# A helical minibinder on the loops of a pentapeptide repeat protein

A protein surface built from loops, rich in glycine and small polar residues, poses an awkward chemical problem. It offers few large hydrophobic side chains to bury, and any polar group that a binder covers must find a partner to replace the water it loses. The target here, a pentapeptide repeat-containing protein from an unclassified Synechococcus, presents such a surface.

Target sequence: IEANLSQANLIWANLSGANLSGANLSGANLSGADLSRADLRGANLRGAKLGGTNLKGANLWGAKLSPGWDQFADLKGAILPDGAIHP

Starting 93-residue minibinder: SMSEEETEEKLEELIKAIEKVRKKYGINEIDIKNMIAQIREKVKDRKEAETEEEKEQIKEFVLVMVDALREKAPIKEEDMEEIREKVKELFSQ

Here is the predicted structure of the unmutated complex.
């Protein structure tokens, strides 16, 4: 039940609360998207553009990400890939 | 520090600048509505920010978010700079 959204154009998409656990979002353009409270556990986000992306309260446990992925993203309250909660 | 009335005026100026670009370049209305909704949330976040670092991060977040307009249309630099200036005016006080 894992969506394939590789390289999708999701600029400013409203994905708040979406179930994207295990999804393939590799290379997706999520610039400005609303992923607040989304379930992204185990999602593949390598190469995704996440600048200006709202990840407040999102669950990123086990997500796969490229270095620098969190630059200019809003992570308040998110569960980070290592399980820590972002302040 | 801006009053709530000043903040609302600057927000309306930013929205008008974004709508001008949307119309000029034929950008999808729903995409712009989603972007504007998030700008409104960041105005609220700014009111709650406790440090100058948090305020600067909110401004940078919004600047990066509006810059994505360039991925929707071949927007001239002067049109983008007008929007960026309105973002700075709204989020730098």
């Amino acid at each position: 039940i894992e969506a394939n959204l590789s390289q999708a154009n999701l600029i400013w998409a409203n994905l708040s609360g979406a179930n994207l656990s295990g999804a393939n979002l590799s290379g997706a353009n999520l610039s400005g998207a609303d992923l607040s409270r989304a379930d992204l556990r185990g999602a593949n986000l390598r190469g995704a553009k996440l600048g200006g992306t709202n990840l407040k309260g999102a669950n990123l446990w086990g997500a796969k990400l490229s270095p620098g992925w969190d630059q200019f993203a809003d992570l308040k309250g998110a569960i980070l890939p290592d399980g820590a909660i972002h302040p | 520090s801006m009053s709530e009335e000043e903040t609302e005026e600057k927000l309306e100026e930013l929205i008008k600048a974004i709508e001008k670009v949307r119309k000029k370049y034929g950008i999808n209305e729903i995409d712009i509505k989603n972007m504007i909704a998030q700008i409104r949330e960041k105005v609220k976040d700014r009111k709650e920010a406790e440090t100058e670092e948090e305020k600067e991060q909110i401004k940078e977040f919004v600047l990066v978010m509006v810059d994505a307009l360039r991925e929707k249309a071949p927007i001239k630099e002067e049109d983008m700079e007008e929007i960026r200036e309105k973002v700075k005016e709204l989020f730098s006080q």

All structures and binding effects described here come from computational prediction rather than experiment.

The binder meets the target with its second and third helices. At one end of the site, binder residues from both helices surround the target's Trp12, with Ile11 alongside. In the middle, the binder's Gln38 and Met65 reach the target's Gly32. At the other end, the binder's Phe61 lies across the target's Gly52, Thr53, Asn54, Ala73 and Asp74. Nearby, the binder's Lys42 and Asp45 form salt bridges with the target's Asp74 and Lys56, respectively, although each also sits near a like charge.

Every variant is made from the best design so far and compared with it. Mutations always refer to the binder and are carried forward only when they improve the prediction.

## The surroundings of the target's Trp12

With p.Asp31His/p.Gln38Thr, predicted affinity decreases sharply, and the binder can no longer be placed with confidence. The binder's Asp31 originally rests against the target's Trp12, while its Gln38 hydrogen-bonds to the backbone of the target's Gly32 and touches the target's Asp34. Threonine may be too short to make that bond, but either mutation could be responsible.

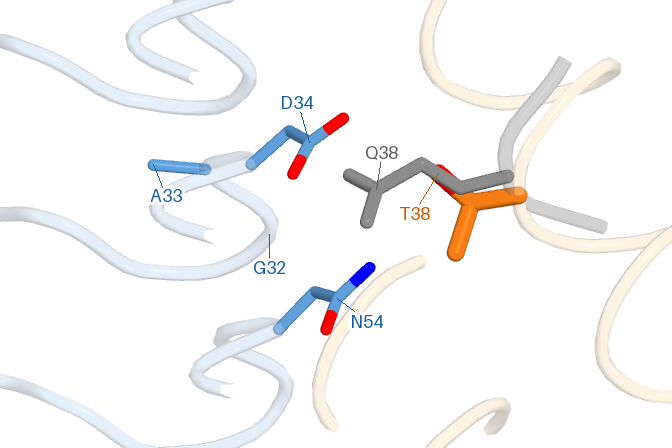
Binder mutation p.Gln38Thr beside the target's Gly32, Asp34 and Asn54, with the old side chain in gray, the new one in orange and target residues in blue. In every panel, a dashed line is a polar contact in that particular model; the text follows the consensus of the predictions, so the two can differ.

The variant p.Leu69Met/p.Glu71Ala has lower predicted affinity. Methionine keeps the leucine's contact with the target's Trp12. Alanine, however, only grazes the target's Ile11 and Asn29, whereas glutamate lies against Ile11, hydrogen-bonds to Asn29 and forms a salt bridge with the target's Lys49. Those losses are a plausible cause, though the two mutations are not tested separately.

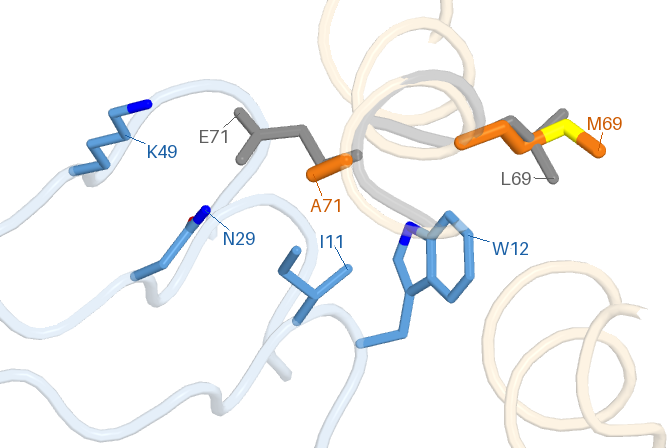
Binder mutations p.Leu69Met/p.Glu71Ala with the target's Ile11, Trp12, Asn29 and Lys49.

The modelled interface deteriorates with p.Asn34Thr/p.Met35Val. The binder's Asn34 both touches the target's Trp12 and hydrogen-bonds to its backbone; threonine loses the bond and merely brushes the target's Trp12 and Asn14. Valine still meets the tryptophan, but the binder's Lys72 no longer does. Both new residues are β-branched, which helices tend to disfavor, so the cost may extend beyond the missing contacts.

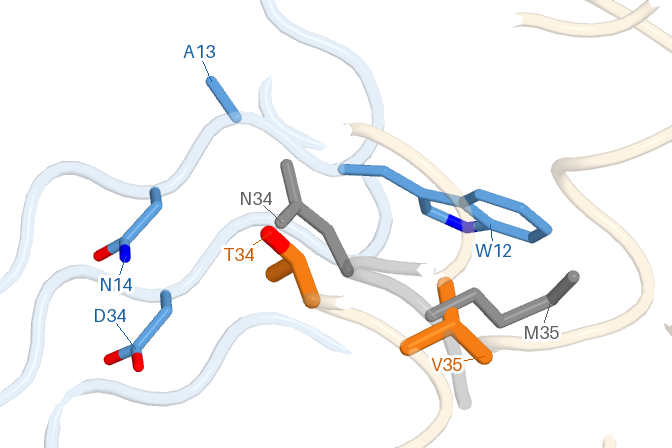
Binder mutations p.Asn34Thr/p.Met35Val near the target's Trp12, Ala13, Asn14 and Asp34.

## The patch beneath the binder's Phe61

For p.Phe61Tyr, predicted affinity is lower. Tyrosine keeps most of the phenylalanine's footprint and gains hydrogen bonds to the backbone of the target's Gly52 and Asn54. Yet it gives up packing against Asn54, and the binder's Met65 leaves the target's Gly32. The new bonds may not repay the cost of stripping water from a hydroxyl and making room for it.

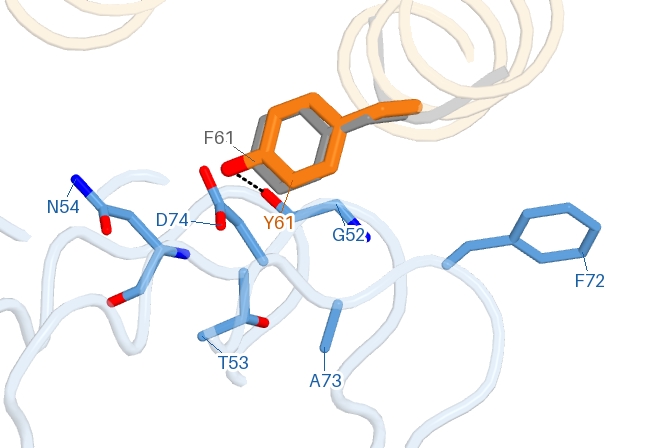
Binder mutation p.Phe61Tyr with the target's Gly52, Thr53, Asn54, Ala73 and Asp74.

A large decrease in predicted affinity follows p.Phe61Leu. Leucine reaches only the target's Phe72 and Ala73, abandoning the stretch from Gly52 to Asn54. The binder's Lys42 gains packing against the target's Asp74, but its Gln38 and Met65 both lose their hold on the target's Gly32. A flat ring apparently covers this patch in a way that a branched aliphatic group cannot.

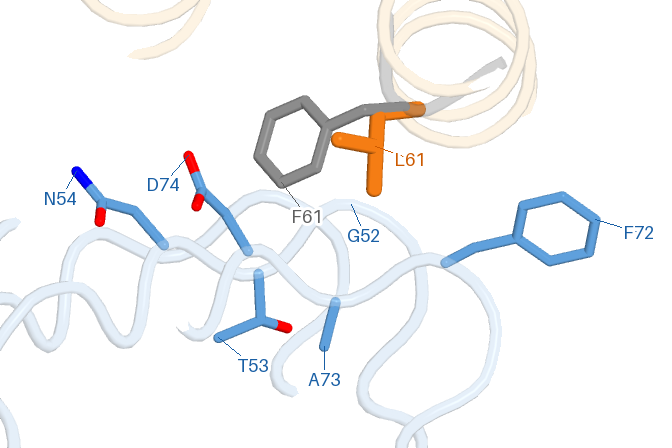
Binder mutation p.Phe61Leu with the target's loops at Gly52 to Asn54 and Phe72 to Asp74.

## The edges of the site

Predicted affinity is much lower for p.Lys42Phe/p.Glu71Asp, which yields no reliable binding geometry. Phenylalanine cannot reproduce the lysine's salt bridge with the target's Asp74, although it removes a positive charge near the target's Lys56. Aspartate keeps the glutamate's charge with less reach toward the target's Asn29 and Lys49. Both ends of the interface may suffer at once.

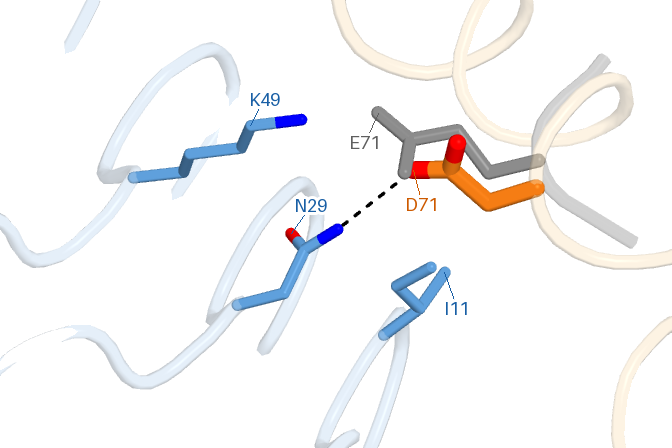
Binder mutation p.Glu71Asp beside the target's Ile11, Asn29 and Lys49.

With p.Val64Phe/p.Glu71Leu, the modelled interface deteriorates severely and the binder's position becomes uncertain. The binder's Val64 fits against the target's Gly51 and Phe72, where a large ring might not find room. Leucine could still suit the target's Ile11, but it cannot make the glutamate's polar interactions. Without a trustworthy structure, both explanations remain conjecture.

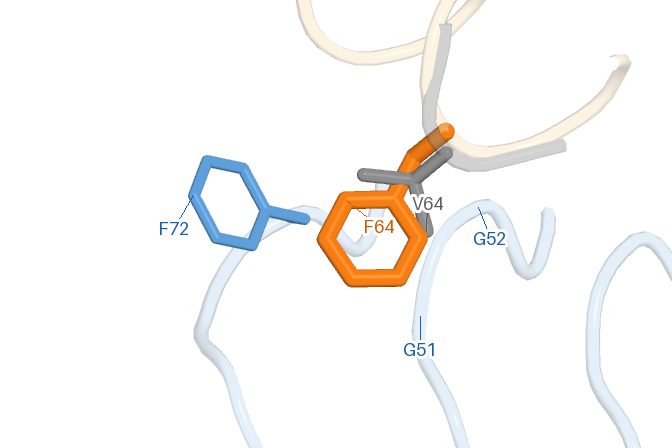
Binder mutation p.Val64Phe beside the target's Gly51, Gly52 and Phe72.

## Side chains facing the target's Ile11 and Trp12

The mutation p.Met35Trp leaves predicted affinity essentially unchanged and is not kept. Like methionine, the new ring contacts the target's Trp12, and the binder's Ile18 and Ile30 now join it. The binder's Asp31 trades that tryptophan for a hydrogen bond to the target's Asn14, while the binder's Asn34 loses both its packing and its backbone bond with Trp12. Gains and losses seem to cancel.

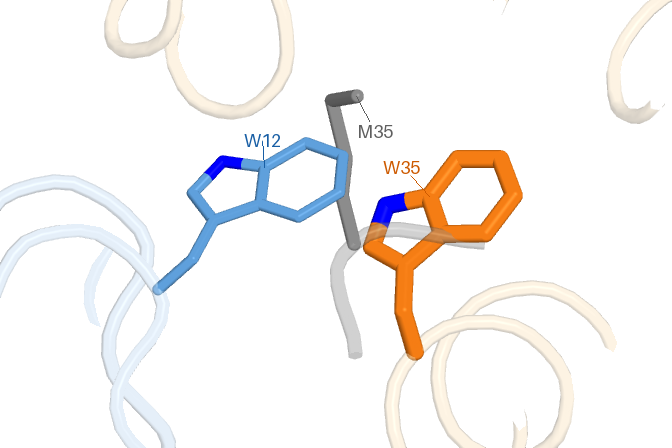
Binder mutation p.Met35Trp next to the target's Trp12.

Predicted affinity decreases with p.Met35Ile/p.Lys72Thr. Isoleucine still touches the target's Trp12, and threonine, like the lysine it replaces, touches the target's Ile11 and Trp12. The visible loss lies elsewhere, between the binder's Met65 and the target's Gly32. These contacts do not reveal which mutation is at fault.

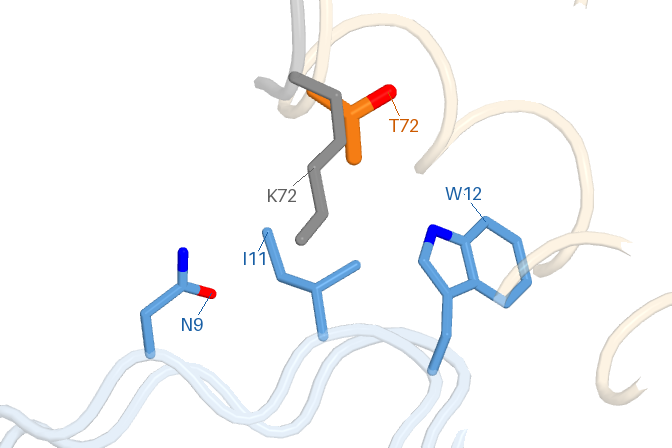
Binder mutation p.Lys72Thr with the target's Asn9, Ile11 and Trp12.

On its own, p.Met35Leu gives lower predicted affinity. Leucine preserves contact with the target's Trp12, while the distant binder residue Phe61 exchanges the target's Asn54 for Phe72. That hints at a small shift in how the binder sits, but the contacts offer no firm explanation. Hydrophobicity alone is evidently not enough at binder position 35.

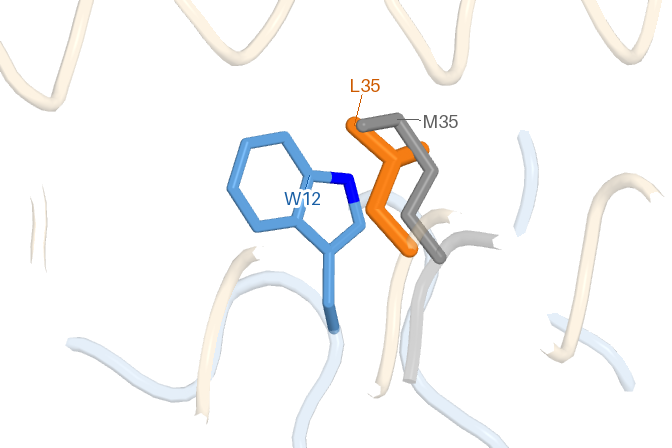
Binder mutation p.Met35Leu next to the target's Trp12.

The pair p.Asn34Ile/p.Ala68Val brings a steep decrease in predicted affinity, with no dependable model of the complex. Both original residues touch the target's Trp12. Isoleucine has no amide with which to bind the tryptophan's backbone, and valine adds bulk where only a methyl group sat. A lost bond, crowding or both could account for the result.

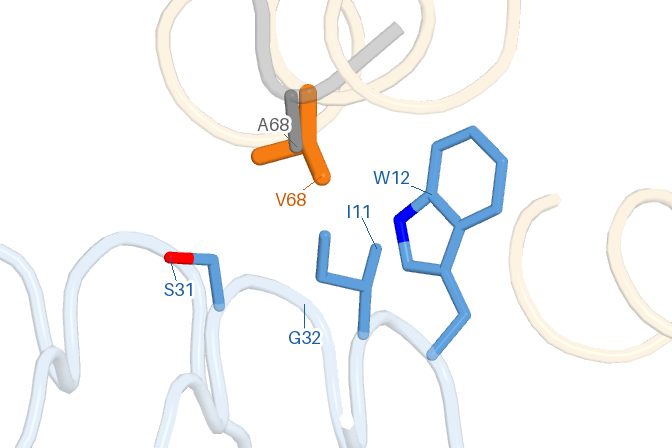
Binder mutation p.Ala68Val among the target's Ile11, Trp12, Ser31 and Gly32.

With p.Asp31Glu/p.Met35Gly, predicted affinity increases, and this variant becomes the best design so far. Both positions now barely reach the target's Trp12, and the binder's Asn34, Ala68 and Lys72 also stop packing against it. In return, the binder's Asn34 meets the target's Asn14, its Gln38 hydrogen-bonds to the target's Asn54, and its Lys72 hydrogen-bonds to the backbone of the target's Ile11. Removing the methionine may let the helices settle differently, but the glutamate could also contribute.

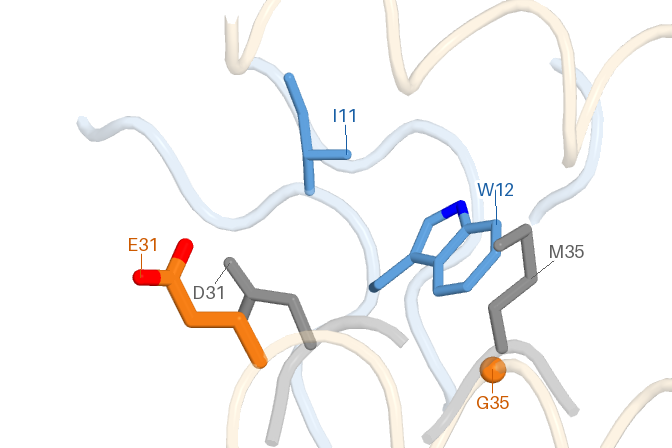
Binder mutations p.Asp31Glu/p.Met35Gly with the target's Ile11 and Trp12.

Adding p.Ala68Gln to this new background makes the modelled interface deteriorate. The binder's Ala68 now rests against the target's Ser31, and glutamine does the same without gaining a hydrogen bond. The binder's Lys72 returns to the target's Trp12, but its Gln38 loses the bond to the target's Asn54. The longer side chain may disturb the fit across the middle of the site.

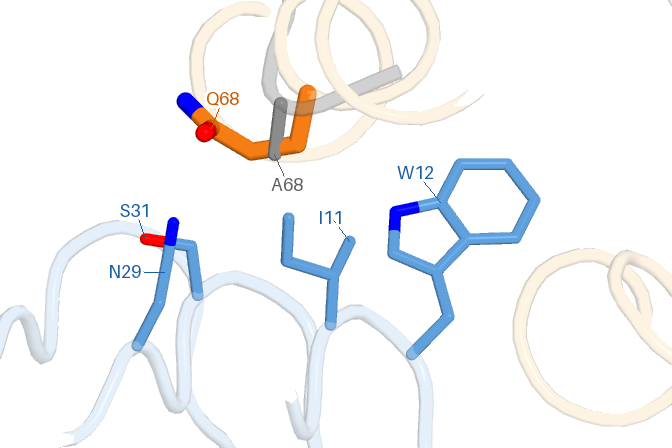
Binder mutation p.Ala68Gln near the target's Ile11, Trp12, Asn29 and Ser31.

## The third helix beside the target's Phe72

Predicted affinity is lower with p.Phe61Asn. Asparagine hydrogen-bonds to the backbone of the target's Thr53 and Phe72, but of the ring's broad packing it retains only the contact with the target's Gly52. The binder's Lys42 also moves away from the like charge of the target's Lys56. Neither benefit appears to compensate for the missing aromatic surface.

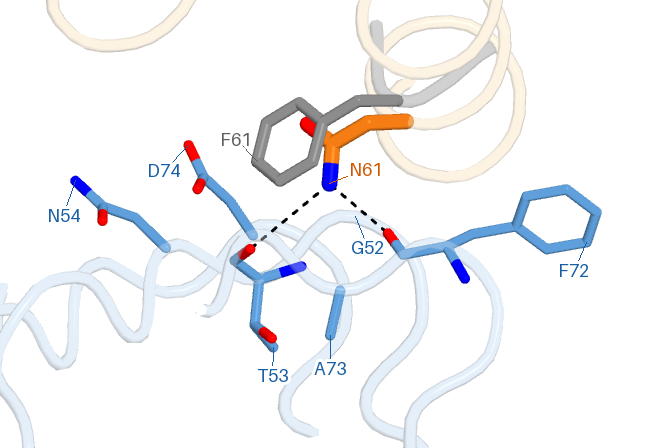
Binder mutation p.Phe61Asn with the target's Gly52, Thr53, Asn54 and Phe72.

The modelled interface improves with p.Glu60Gly, which is carried forward into the best design so far. Glutamate lies against the target's Phe72, whereas glycine hardly touches it, and the binder's Gln57 takes over the contact. At the opposite end, the binder's Ala68 gains the target's Ile11 and its Lys72 regains Trp12. Removing a carboxylate from beside a hydrophobic ring may allow better seating, despite glycine's usual cost to a helix.

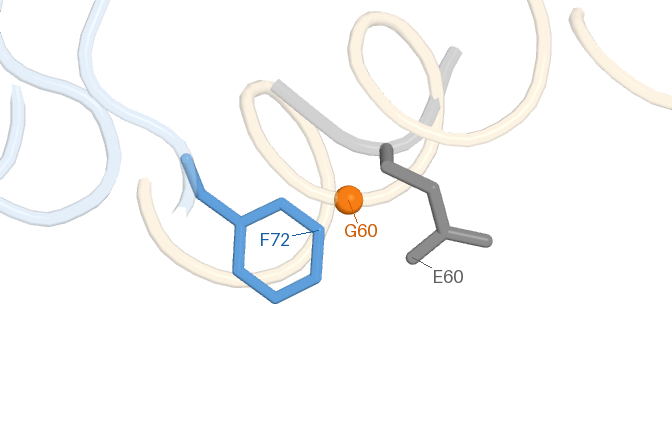
Binder mutation p.Glu60Gly beside the target's Phe72.

## The central strip around the target's Gly32 and Gly52

For p.Asn34Leu, predicted affinity decreases. Leucine keeps the asparagine's contact with the target's Asn14 but cannot hydrogen-bond to the backbone of the target's Trp12. The binder's Gln38, one helical turn away, also loses its bond to the target's Asn54. Because leucine is similar in size and comfortable in helices, this single mutation suggests that the amide itself matters.

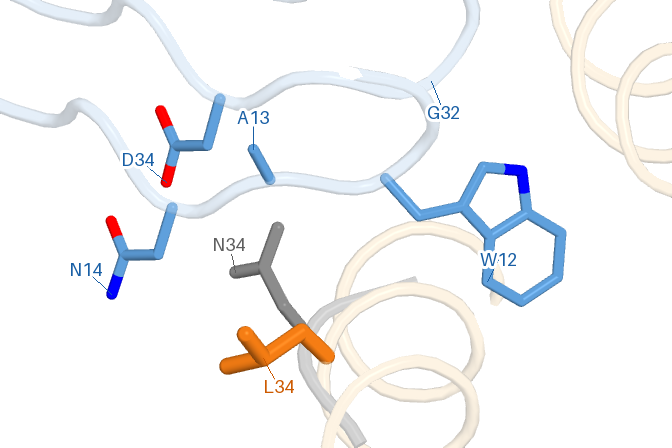
Binder mutation p.Asn34Leu near the target's Trp12, Ala13, Asn14 and Asp34.

The variant p.Met65Thr shows lower predicted affinity. Threonine retains the main-chain hydrogen bond to the target's Trp12 and the packing on Trp12 and Gly32, and it adds a bond to the backbone of the target's Gly52. The binder's Asn34 also gains a bond to the backbone of the target's Ala13, and its Lys42 draws away from the target's Lys56. However, the binder's Gln38 releases the target's Gly32, and its Phe61 loses the target's Ala73. The new polar contacts seem to come at the expense of better ones.

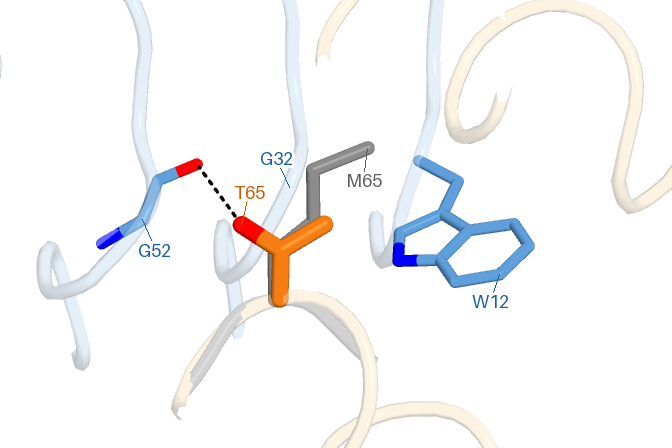
Binder mutation p.Met65Thr with the target's Trp12, Gly32 and Gly52.

With p.Phe61Ile, the modelled interface deteriorates. Isoleucine touches the target's Gly52, Phe72 and Asp74 but misses Thr53, Asn54 and Ala73. The binder's Gln38 again loses its backbone bond to the target's Gly32, and its Lys72 slips off the target's Trp12. The ring probably helps to position the whole binder as well as covering its own patch.

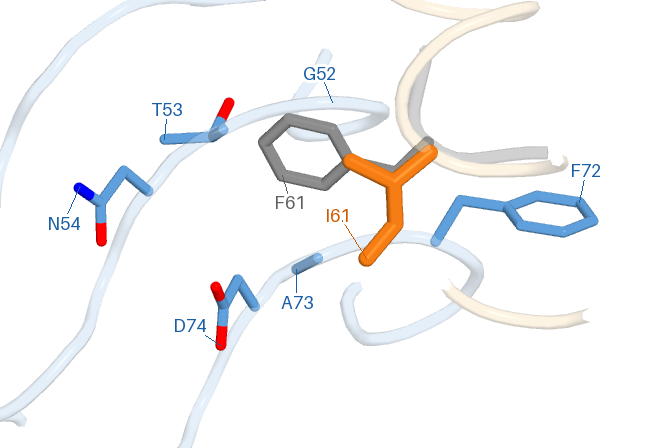
Binder mutation p.Phe61Ile with the target's Gly52 to Asn54 and Phe72 to Asp74.

Predicted affinity is far lower when p.Phe61Leu is tried on the current background. Leucine contacts the target's Phe72, Ala73 and Asp74, leaving the Gly52 loop behind. The binder's Gln38 switches its hydrogen bond from the target's Gly32 to the target's Asp34, and the binder's Asn34 gains one to the backbone of the target's Ala13. Meanwhile, the binder's Gln57 and Ala68 lose the target's Phe72 and Ile11, respectively. The intervening mutations do not appear to make the ring any more dispensable.

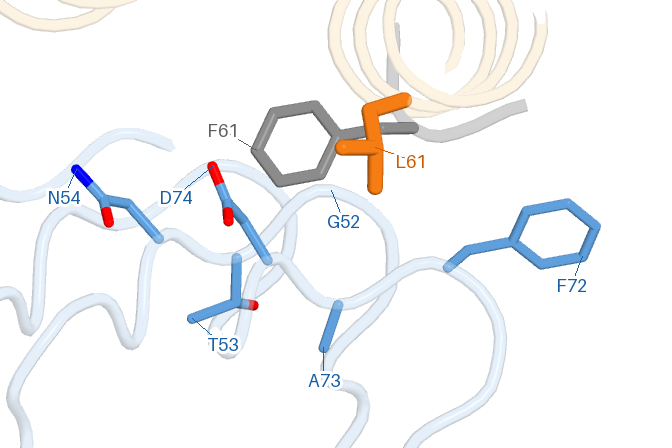
Binder mutation p.Phe61Leu beside the target's Gly52, Phe72, Ala73 and Asp74.

## The interface as a whole

The best design overall carries p.Asp31Glu/p.Met35Gly/p.Glu60Gly. Its predicted affinity is much higher than that of the starting design, and its interface is modelled with confidence.

Final sequence: SMSEEETEEKLEELIKAIEKVRKKYGINEIEIKNGIAQIREKVKDRKEAETEEEKEQIKGFVLVMVDALREKAPIKEEDMEEIREKVKELFSQ

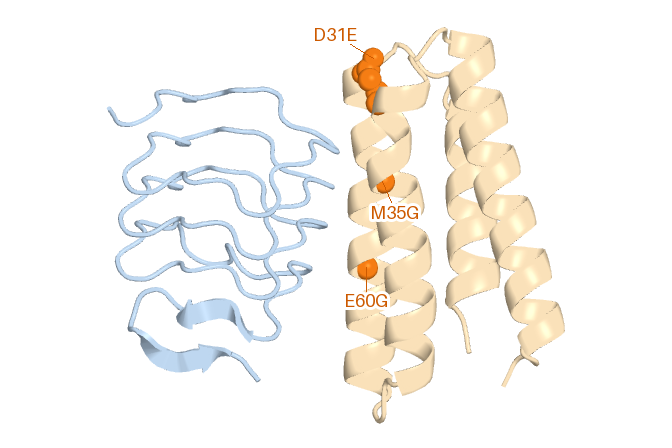
The whole final complex, with the target in pale blue, the binder in pale orange and the side chains that differ from the start as orange spheres.

The predictions most clearly favor phenylalanine at binder position 61, spanning the target's Gly52 and Ala73 loops. Tyrosine, asparagine, isoleucine and leucine all fare worse, even when they add hydrogen bonds. Methionine is preferred to threonine at binder position 65, where it joins the binder's Ile32, Leu69 and Lys72 against the target's Trp12.

The target's exposed backbone appears to suit well-placed polar groups. The binder's Asn34 bonds to the main chain of the target's Trp12, its Gln38 to that of Gly32, and its Lys72 to that of Ile11. The binder's Lys42 and Asp45 keep their salt bridges, though their individual value is untested. Every variant replacing the binder's Glu71 has lower predicted affinity, but each includes another mutation, and in the final model this residue only packs against the target's Ile11.

Elsewhere, the predictions favor leaving room: glycine at binder position 60, alanine at 68, glycine at 35 when accompanied by Glu31, and, less certainly, valine at 64. They argue against adding bulk merely to surround the target's Trp12, and against gaining hydrogen bonds at the cost of the packing beneath the binder's Phe61.